# Side-chain substitutions in a minibinder against azurin

The surface of azurin that this binder covers is made mostly of loops, with a short helix alongside. It offers a patch of nonpolar side chains (methionine, valine, isoleucine, alanine and proline), together with polar side chains and exposed backbone groups that can form hydrogen bonds. The target protein comes from Pseudomonadota, and the binder is a helical minibinder of 70 residues.

Target sequence: MFKQVLGGMALMAAFSAPVLAAECSVDIAGTDQMQFDKKAIEVSKSCKQFTVNLKHTGKLPRNVMGHNWVLTKTADMQAVEKDGIAAGLDNQYLKAGDTRVLAHTKVLGGGESDSVTFDVAKLAAGDDYTFFCSFPGHGALMKGTLKLVD

Starting design: SPLIAEVRRALRQPPPEDPQVYIILLQKLAMELYQKAERGEPDDDETKELVDLHDKLQKAYQKQMKEMQQ

Predicted structure:
């Protein structure tokens, strides 16, 4: 009588831990009360691209209560805003070819939406970024911080 | 209305030295239009006048800012 030694075959159950993907987009609203509904945006370093979905939740027309979403270094906001007034509505209240503008949407009227996608490589850790509406007079209330995070 | 008269007077005069004068008037016009919309008022002749004055004032402000860039 031969005794077979059965080698124990360990059943390796491969447990795939769920990979938590960083959110690489944000929804933000601009209102007829000249407000954004967010004051801060965090962009994960794990994102290659980031998308901002702007919605105008009001009723007022583009030429009266227009809103865009404009991203600059914080130090550049004031100069970009000033030059945007001179550029006018047909240029989205932004100077044509302004390299200080890292990303922007169109200027929206009530009920409209627009999205912008930008490369996260444009952002550096330790730099300060501001998003704002460049429509004349709006940037004082319609602004917030954007930060690259882990 | 007093706001319509104020904006018409501003448009008849040379640009103010302080551009915040234009911003204040633009915000007053936008707020009046907001309040009319919140009350459910129709797109009446006063609303059309307010929008027209807002457009004229915005163009005057844009012109002033262009001249300041020179």
């Amino acid at each position: 009588m031969f005794k077979q030694v059965l080698g124990g075959m360990a059943l390796m159950a491969a447990f795939s831990a769920p990979v938590l993907a960083a959110e690489c987009s944000v929804d933000i609203a601009g209102t007829d009360q000249m407000q954004f509904d967010k004051k801060a945006i965090e962009v994960s370093k794990s994102c290659k691209q980031f998308t901002v979905n702007l919605k105008h939740t009001g009723k007022l027309p583009r030429n009266v209560m227009g809103h865009n979403w404009v991203l600059t270094k914080t130090a550049d906001m004031q100069a970009v805003e000033k030059d945007g007034i001179a550029a006018g509505l047909d240029n989205q209240y932004l100077k044509a070819g302004d390299t200080r503008v890292l990303a922007h949407t169109k200027v929206l009227g009530g009920g409209e939406s627009d999205s912008v996608t930008f490369d996260v490589a444009k952002l550096a850790a330790g730099d300060d970024y501001t998003f704002f509406c460049s429509f004349p007079g709006h940037g004082a209330l319609m602004k917030g911080t954007l930060k690259l995070v882990d | 209305s007093p706001l319509i008269a104020e904006v018409r007077r501003a448009l008849r005069q040379p640009p103010p030295e302080d551009p915040q004068v234009y911003i204040i008037l633009l915000q007053k016009l936008a707020m009046e239009l907001y309040q009319k919309a919140e009350r459910g008022e129709p797109d009446d002749d006063e609303t059309k006048e307010l929008v027209d004055l807002h457009d004229k004032l915005q163009k005057a402000y844009q012109k002033q800012m262009k001249e300041m860039q020179q």

At the start, the binder's second helix meets target residues Asp32 to Met34, Val64 and Gly137. Its third helix runs from the target's Asn63 and Val64 to the helical stretch between Lys82 and Ala86. Every structure described here, and every verdict on whether a substitution helps, hurts or leaves binding alone, comes from computation rather than measurement. Each mutant is made from the best design so far, called the working design, and compared with it.

1. Gln58→Ala, in the third helix, ranks far lower than the starting design. The glutamine forms a hydrogen bond with target Tyr93, which the methyl group of alanine cannot do, and the mutant has no reliably modelled position on azurin. That suggests the starting interface depends on this polar link. Gln58 stays.

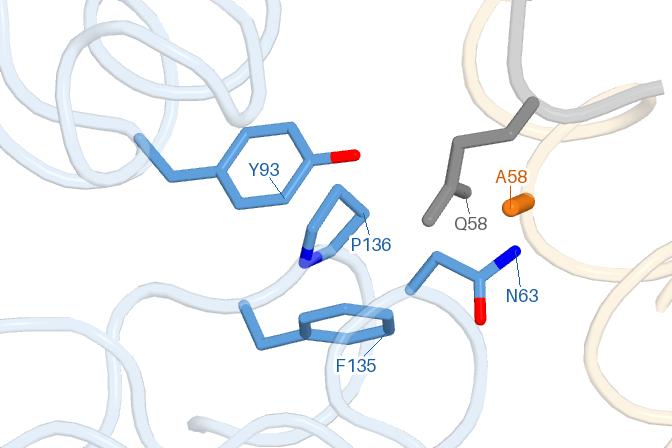
Gln58→Ala with target Asn63, Tyr93, Phe135 and Pro136, showing the old side chain in gray, the new one in orange and the target's residues in blue. Here and below, any dashes link polar atoms that lie close in one sampled model; the text counts only contacts that most of the models share.

2. Gln69→Ser, near the binder's C-terminus, is predicted to be strongly deleterious. Glutamine reaches target Asp83 with a hydrogen bond, whereas serine makes no lasting contact with azurin. Both side chains can donate a hydrogen bond, so the likely problem is that serine is too short to span the gap.

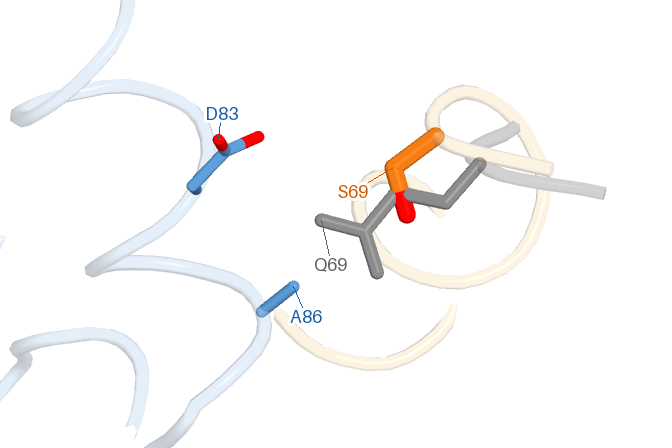
Gln69→Ser beside target Asp83 and Ala86.

3. With Gln27→Leu, in the second helix, predicted binding is stronger. The glutamine rests against target Met34 and hydrogen-bonds to the backbone of Gly137. Leucine gives up that bond but lies against both residues, and binder His54 gains a contact with target Phe135. A nonpolar side chain probably suits the neighbouring methionine better, and it costs less to remove from water. The mutant becomes the working design.

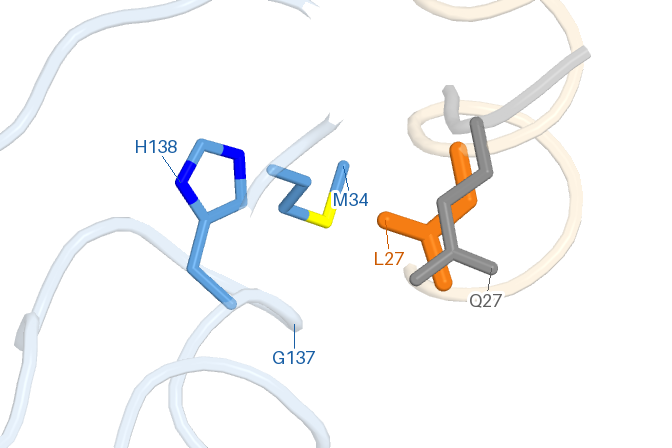
Gln27→Leu with target Met34, Gly137 and His138.

4. Gln69→Arg underperforms the working design in silico. The hydrogen bond to target Asp83 becomes a salt bridge, but the arginine also brings its positive charge close to target Lys95. Repulsion may outweigh the new attraction, which is why a charge has to be judged against all of its neighbours. The neutral glutamine is retained.

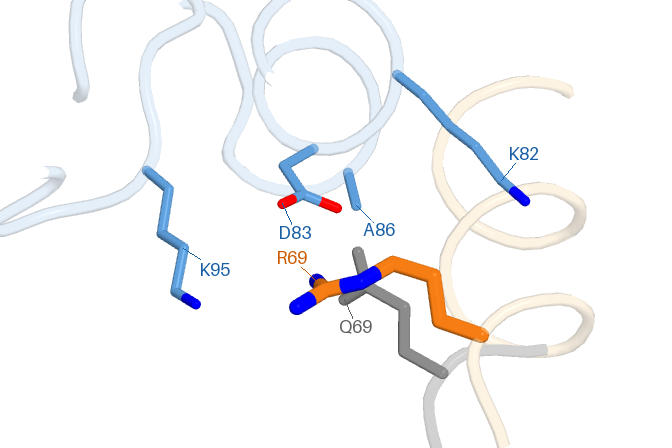
Gln69→Arg near target Lys82, Asp83, Ala86 and Lys95.

5. Gln58→Ala, now made alongside Leu27, ranks higher. The hydrogen bond and close contact with target Tyr93 give way to a glancing touch, while binder Gln62 gains a hydrogen bond to the backbone of target Ala87. Perhaps Leu27 steadies the interface enough for the smaller residue to let the third helix settle differently. This mutant differs from the first only at position 27, so the effect of a substitution can reverse with its background. Ala58 is carried forward.

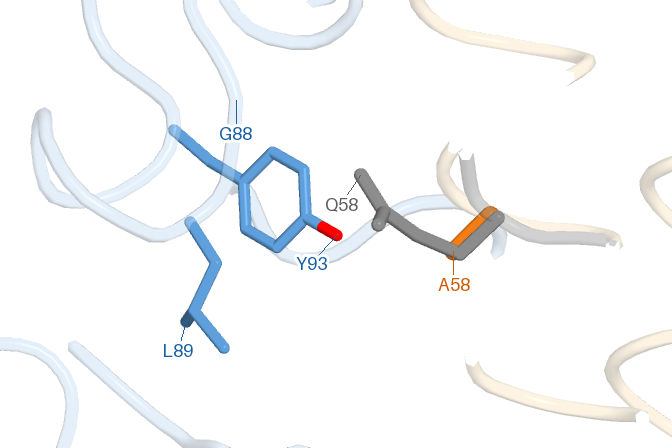
Gln58→Ala with target Gly88, Leu89 and Tyr93.

6. The Leu33→Phe mutant is predicted to bind much more weakly. From the second helix, leucine contacts target Val64, and phenylalanine keeps that contact while adding target Leu60 and Pro61. The contacts alone do not explain the loss, although the rigid ring may fit awkwardly against this loop. Leu33 is kept.

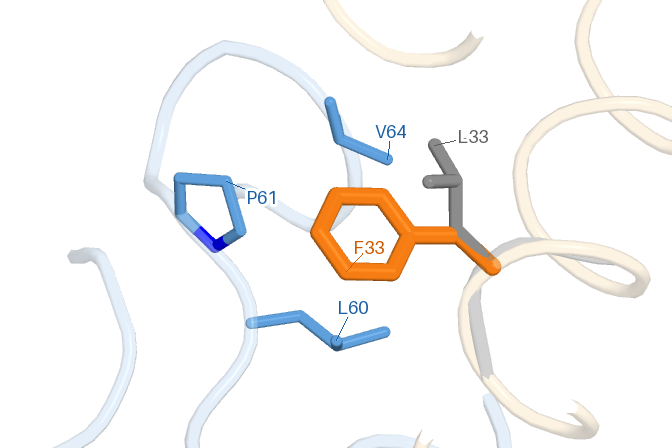
Leu33→Phe beside target Leu60, Pro61 and Val64.

7. Tyr34→Asn, in the second helix, is predicted to be neutral. Tyrosine lies against target Asp32 and Gln33 and hydrogen-bonds to the latter. Asparagine keeps only the Asp32 contact, but binder Glu38 now forms a hydrogen bond with target Gln33, which may make up the difference. The working design keeps Tyr34.

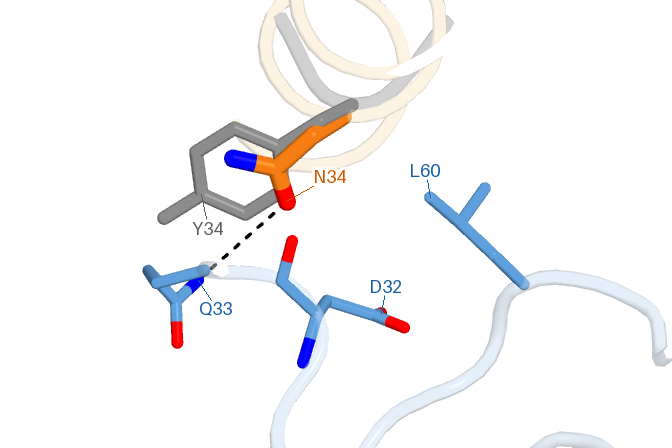
Tyr34→Asn with target Asp32, Gln33 and Leu60.

8. Met65→Tyr, late in the binder's third helix, makes predicted binding far weaker. The methionine lies across Lys82, Ile85 and Ala86 of the target helix, and with tyrosine there the complex can no longer be modelled with confidence. A flexible, unbranched chain presumably follows this surface in a way that a broad ring cannot, and the methionine stays.

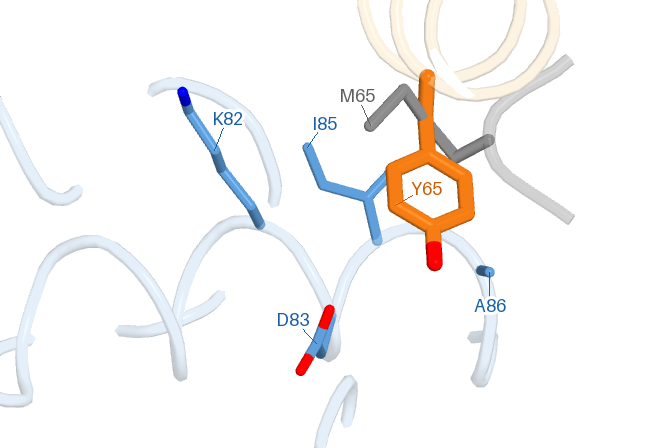
Binder Met65→Tyr next to target Lys82, Asp83, Ile85 and Ala86.

9. Gln62→Lys, in the third helix, ranks far lower and is set aside. The glutamine hydrogen-bonds to the backbone of target Ala86 and Ala87 and sits against Ala86 and Gly88. The mutant's placement is uncertain, so its contacts cannot be read. An amide can both donate and accept hydrogen bonds, while lysine only donates and carries a charge that is costly to bury, a plausible mismatch for this stretch of backbone.

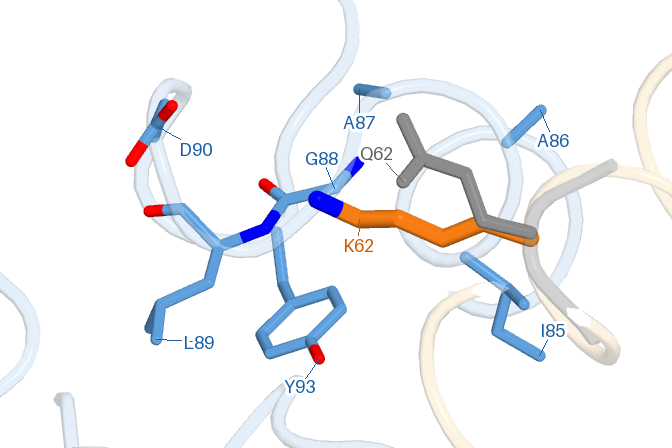
Gln62→Lys, laid onto the earlier design's pose, with target Ile85 to Asp90 and Tyr93.

10. Tyr61→Leu, also in the third helix, is predicted to be beneficial. Leucine contacts the same target residues as tyrosine, Ile85 and Pro136, and binder Leu27 regains a contact with target Gly137 that had lapsed in the working design. The tyrosine hydroxyl has no hydrogen-bond partner on the target, so a compact aliphatic group may simply fit these nonpolar neighbours better. Leu61 joins Leu27 and Ala58 in the working design.

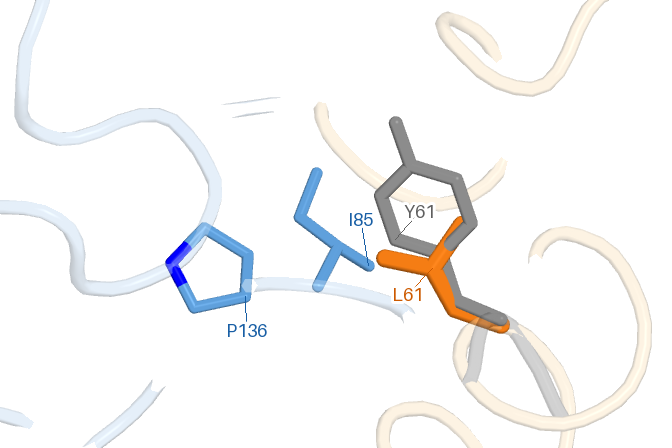
Tyr61→Leu with target Ile85 and Pro136.

11. Tyr34→Trp leaves predicted binding about the same. Tryptophan covers target Asp32 and Gln33 as tyrosine does, but lacks the hydrogen bond to Gln33. Taken with the asparagine mutant, this suggests that neither the size of the side chain nor its own hydrogen bond is decisive here. Tyr34 remains.

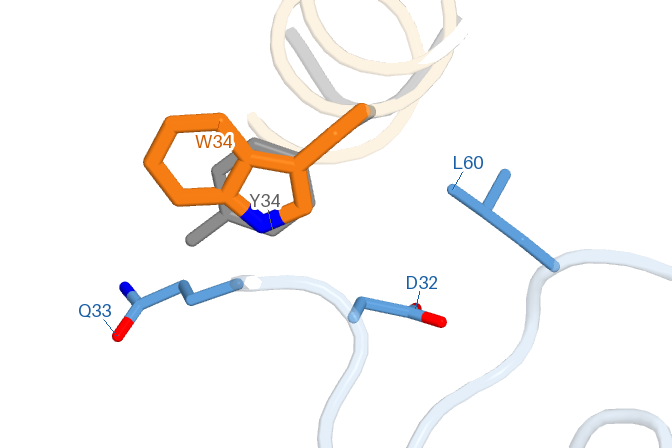
Tyr34→Trp beside target Asp32, Gln33 and Leu60.

12. Ile23→Val, in the second helix, ranks about level with the working design. By this stage the isoleucine only brushes target Ile85, Pro136 and Gly137, and valine still grazes the last two. Trimming one carbon from so lightly engaged a residue appears to cost little. With nothing gained, Ile23 is kept.

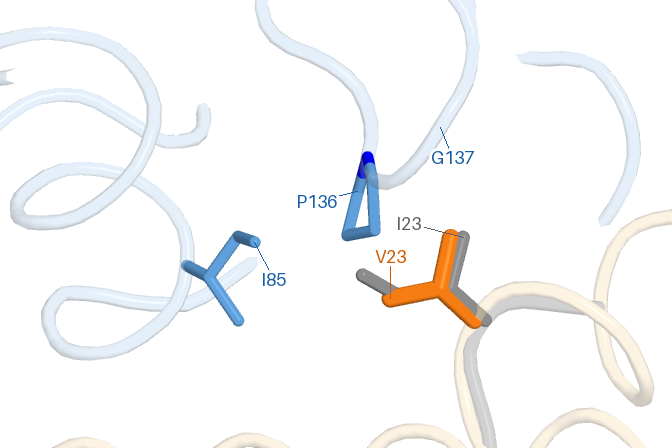
Ile23→Val near target Ile85, Pro136 and Gly137.

13. His54→Tyr, in the third helix, performs much like the working design in silico. Histidine hydrogen-bonds to the backbone of target Asn63 and rests on Val64 and Phe135. Tyrosine touches all three without the bond, while binder Val51 loses contact with target Val64 and binder Leu61 with target Pro136. The larger ring's packing may roughly offset these losses. The substitution is not carried forward.

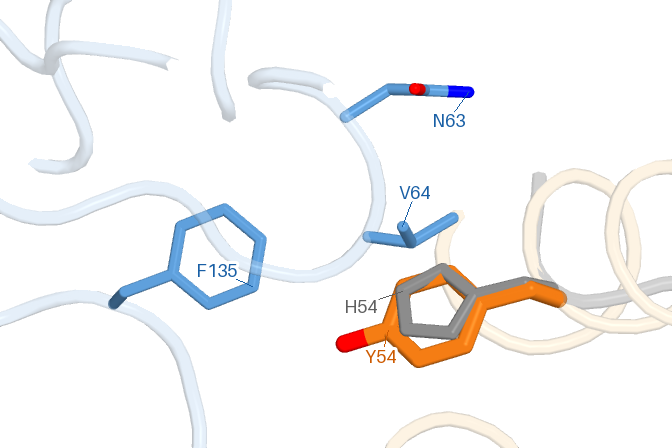
His54→Tyr with target Asn63, Val64 and Phe135.

14. Ala30→Leu, in the second helix, is predicted to be highly deleterious. The alanine is only just in contact with target Leu60, Val64 and Met65, which might look like an invitation to fill a hydrophobic gap. Yet the leucine mutant yields no dependable binding arrangement. Most likely there is too little room for the larger side chain, and Ala30 stays.

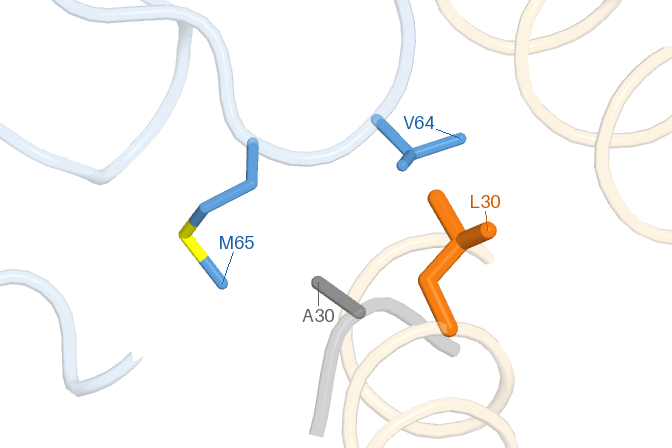
Ala30→Leu, laid onto the earlier design's pose, beside target Val64 and Met65.

15. With Lys48→Asp, early in the third helix, predicted binding is much weaker. The lysine has no consistent contact with azurin, yet the mutant cannot be placed on the target with any certainty. Interface contacts do not account for this. Reversing the charge could disturb the binder's own electrostatics, and aspartate is also a poor helix former. Lys48 is retained.

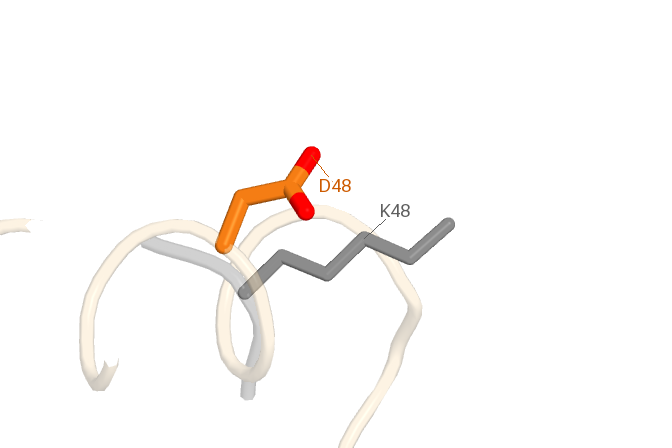
Lys48→Asp, laid onto the earlier design's pose, with no target residue close enough to be drawn.

16. The Leu61→Trp mutant is predicted to bind more weakly. Tryptophan still meets target Ile85 and Pro136, but binder Ile23 replaces Leu27 against target Gly137, and binder Gln62 loses its hydrogen bond to the backbone of target Ala87. The bulky ring seems to shift the surrounding interface. Leucine, which ranks above both aromatic residues seen here, stays.

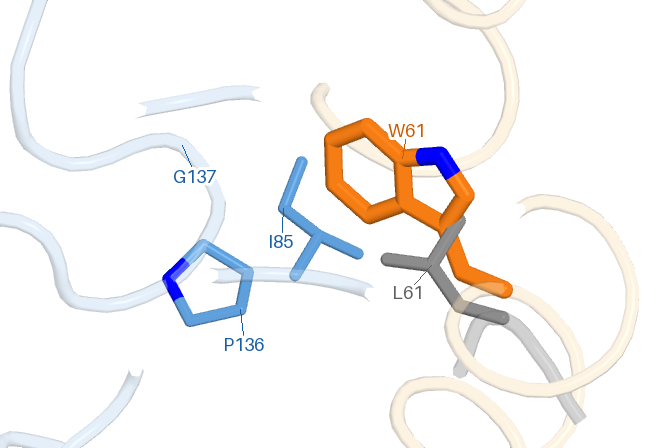
Leu61→Trp with target Ile85, Pro136 and Gly137.

17. His54→Phe is predicted to be neutral. Like tyrosine, phenylalanine lies against target Asn63, Val64 and Phe135 without histidine's backbone hydrogen bond, and binder Val51 again loses touch with target Val64. Three different rings rank alike, which suggests that packing can stand in for the bond at this position. His54 is kept.

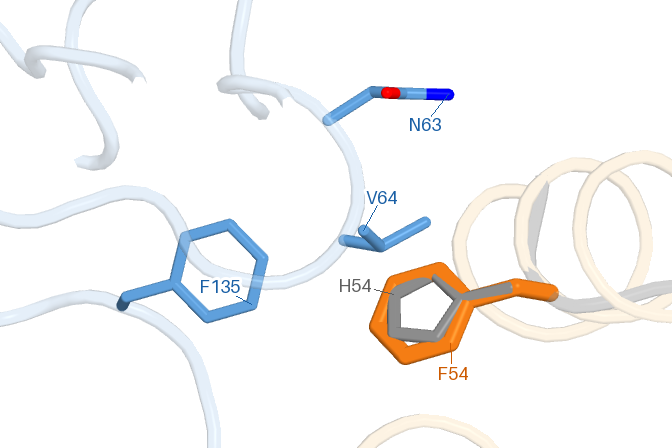
His54→Phe beside target Asn63, Val64 and Phe135.

The best design overall is mutant 10, which carries Gln27→Leu + Gln58→Ala + Tyr61→Leu. It ranks far higher than the starting design, and its interface is predicted with confidence.

Final design: SPLIAEVRRALRQPPPEDPQVYIILLLKLAMELYQKAERGEPDDDETKELVDLHDKLAKALQKQMKEMQQ

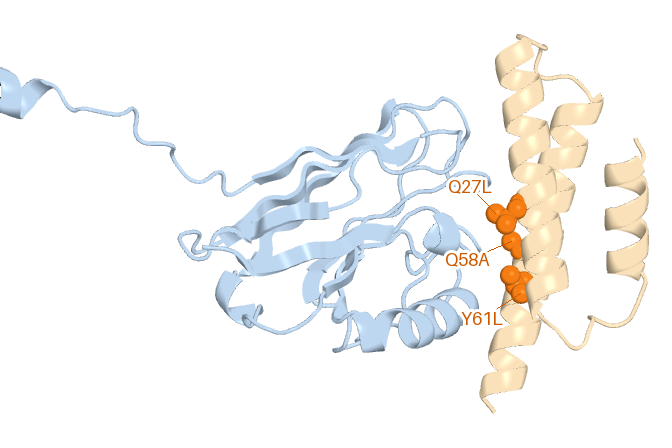
The whole final complex, with azurin in pale blue, the binder in pale orange and the side chains that differ from the start as orange spheres.

On this face of azurin, the predictions favor a core of medium-sized nonpolar side chains. Binder Leu27 covers target Met34 and Gly137, binder Leu33 and Val51 meet target Val64, binder Leu61 rests on target Ile85 and Pro136, and binder Met65 lies along the target helix. Position 54 accepts histidine, tyrosine or phenylalanine against target Val64 and Phe135. Alanine is favored at position 58 with Leu27 in place, but strongly disfavored with Gln27.

Around that core, the predictions favor long, neutral polar side chains at two positions: Gln62 for the backbone of target Ala86 and Ala87, and Gln69 for target Asp83. In the final model, binder Asp55 also hydrogen-bonds to target Asn63 and binder Lys66 contacts target Ala86, though no mutant tests either. Positions 23 and 34 tolerate the alternatives tried.

The changes to avoid, by these predictions, are aromatic bulk at binder positions 33, 61 and 65, a residue as large as leucine at 30, a positive charge at 62 or 69, and a side chain as short as serine at 69. Aspartate in place of Lys48 is also disfavored, even though that lysine lies outside the modelled interface.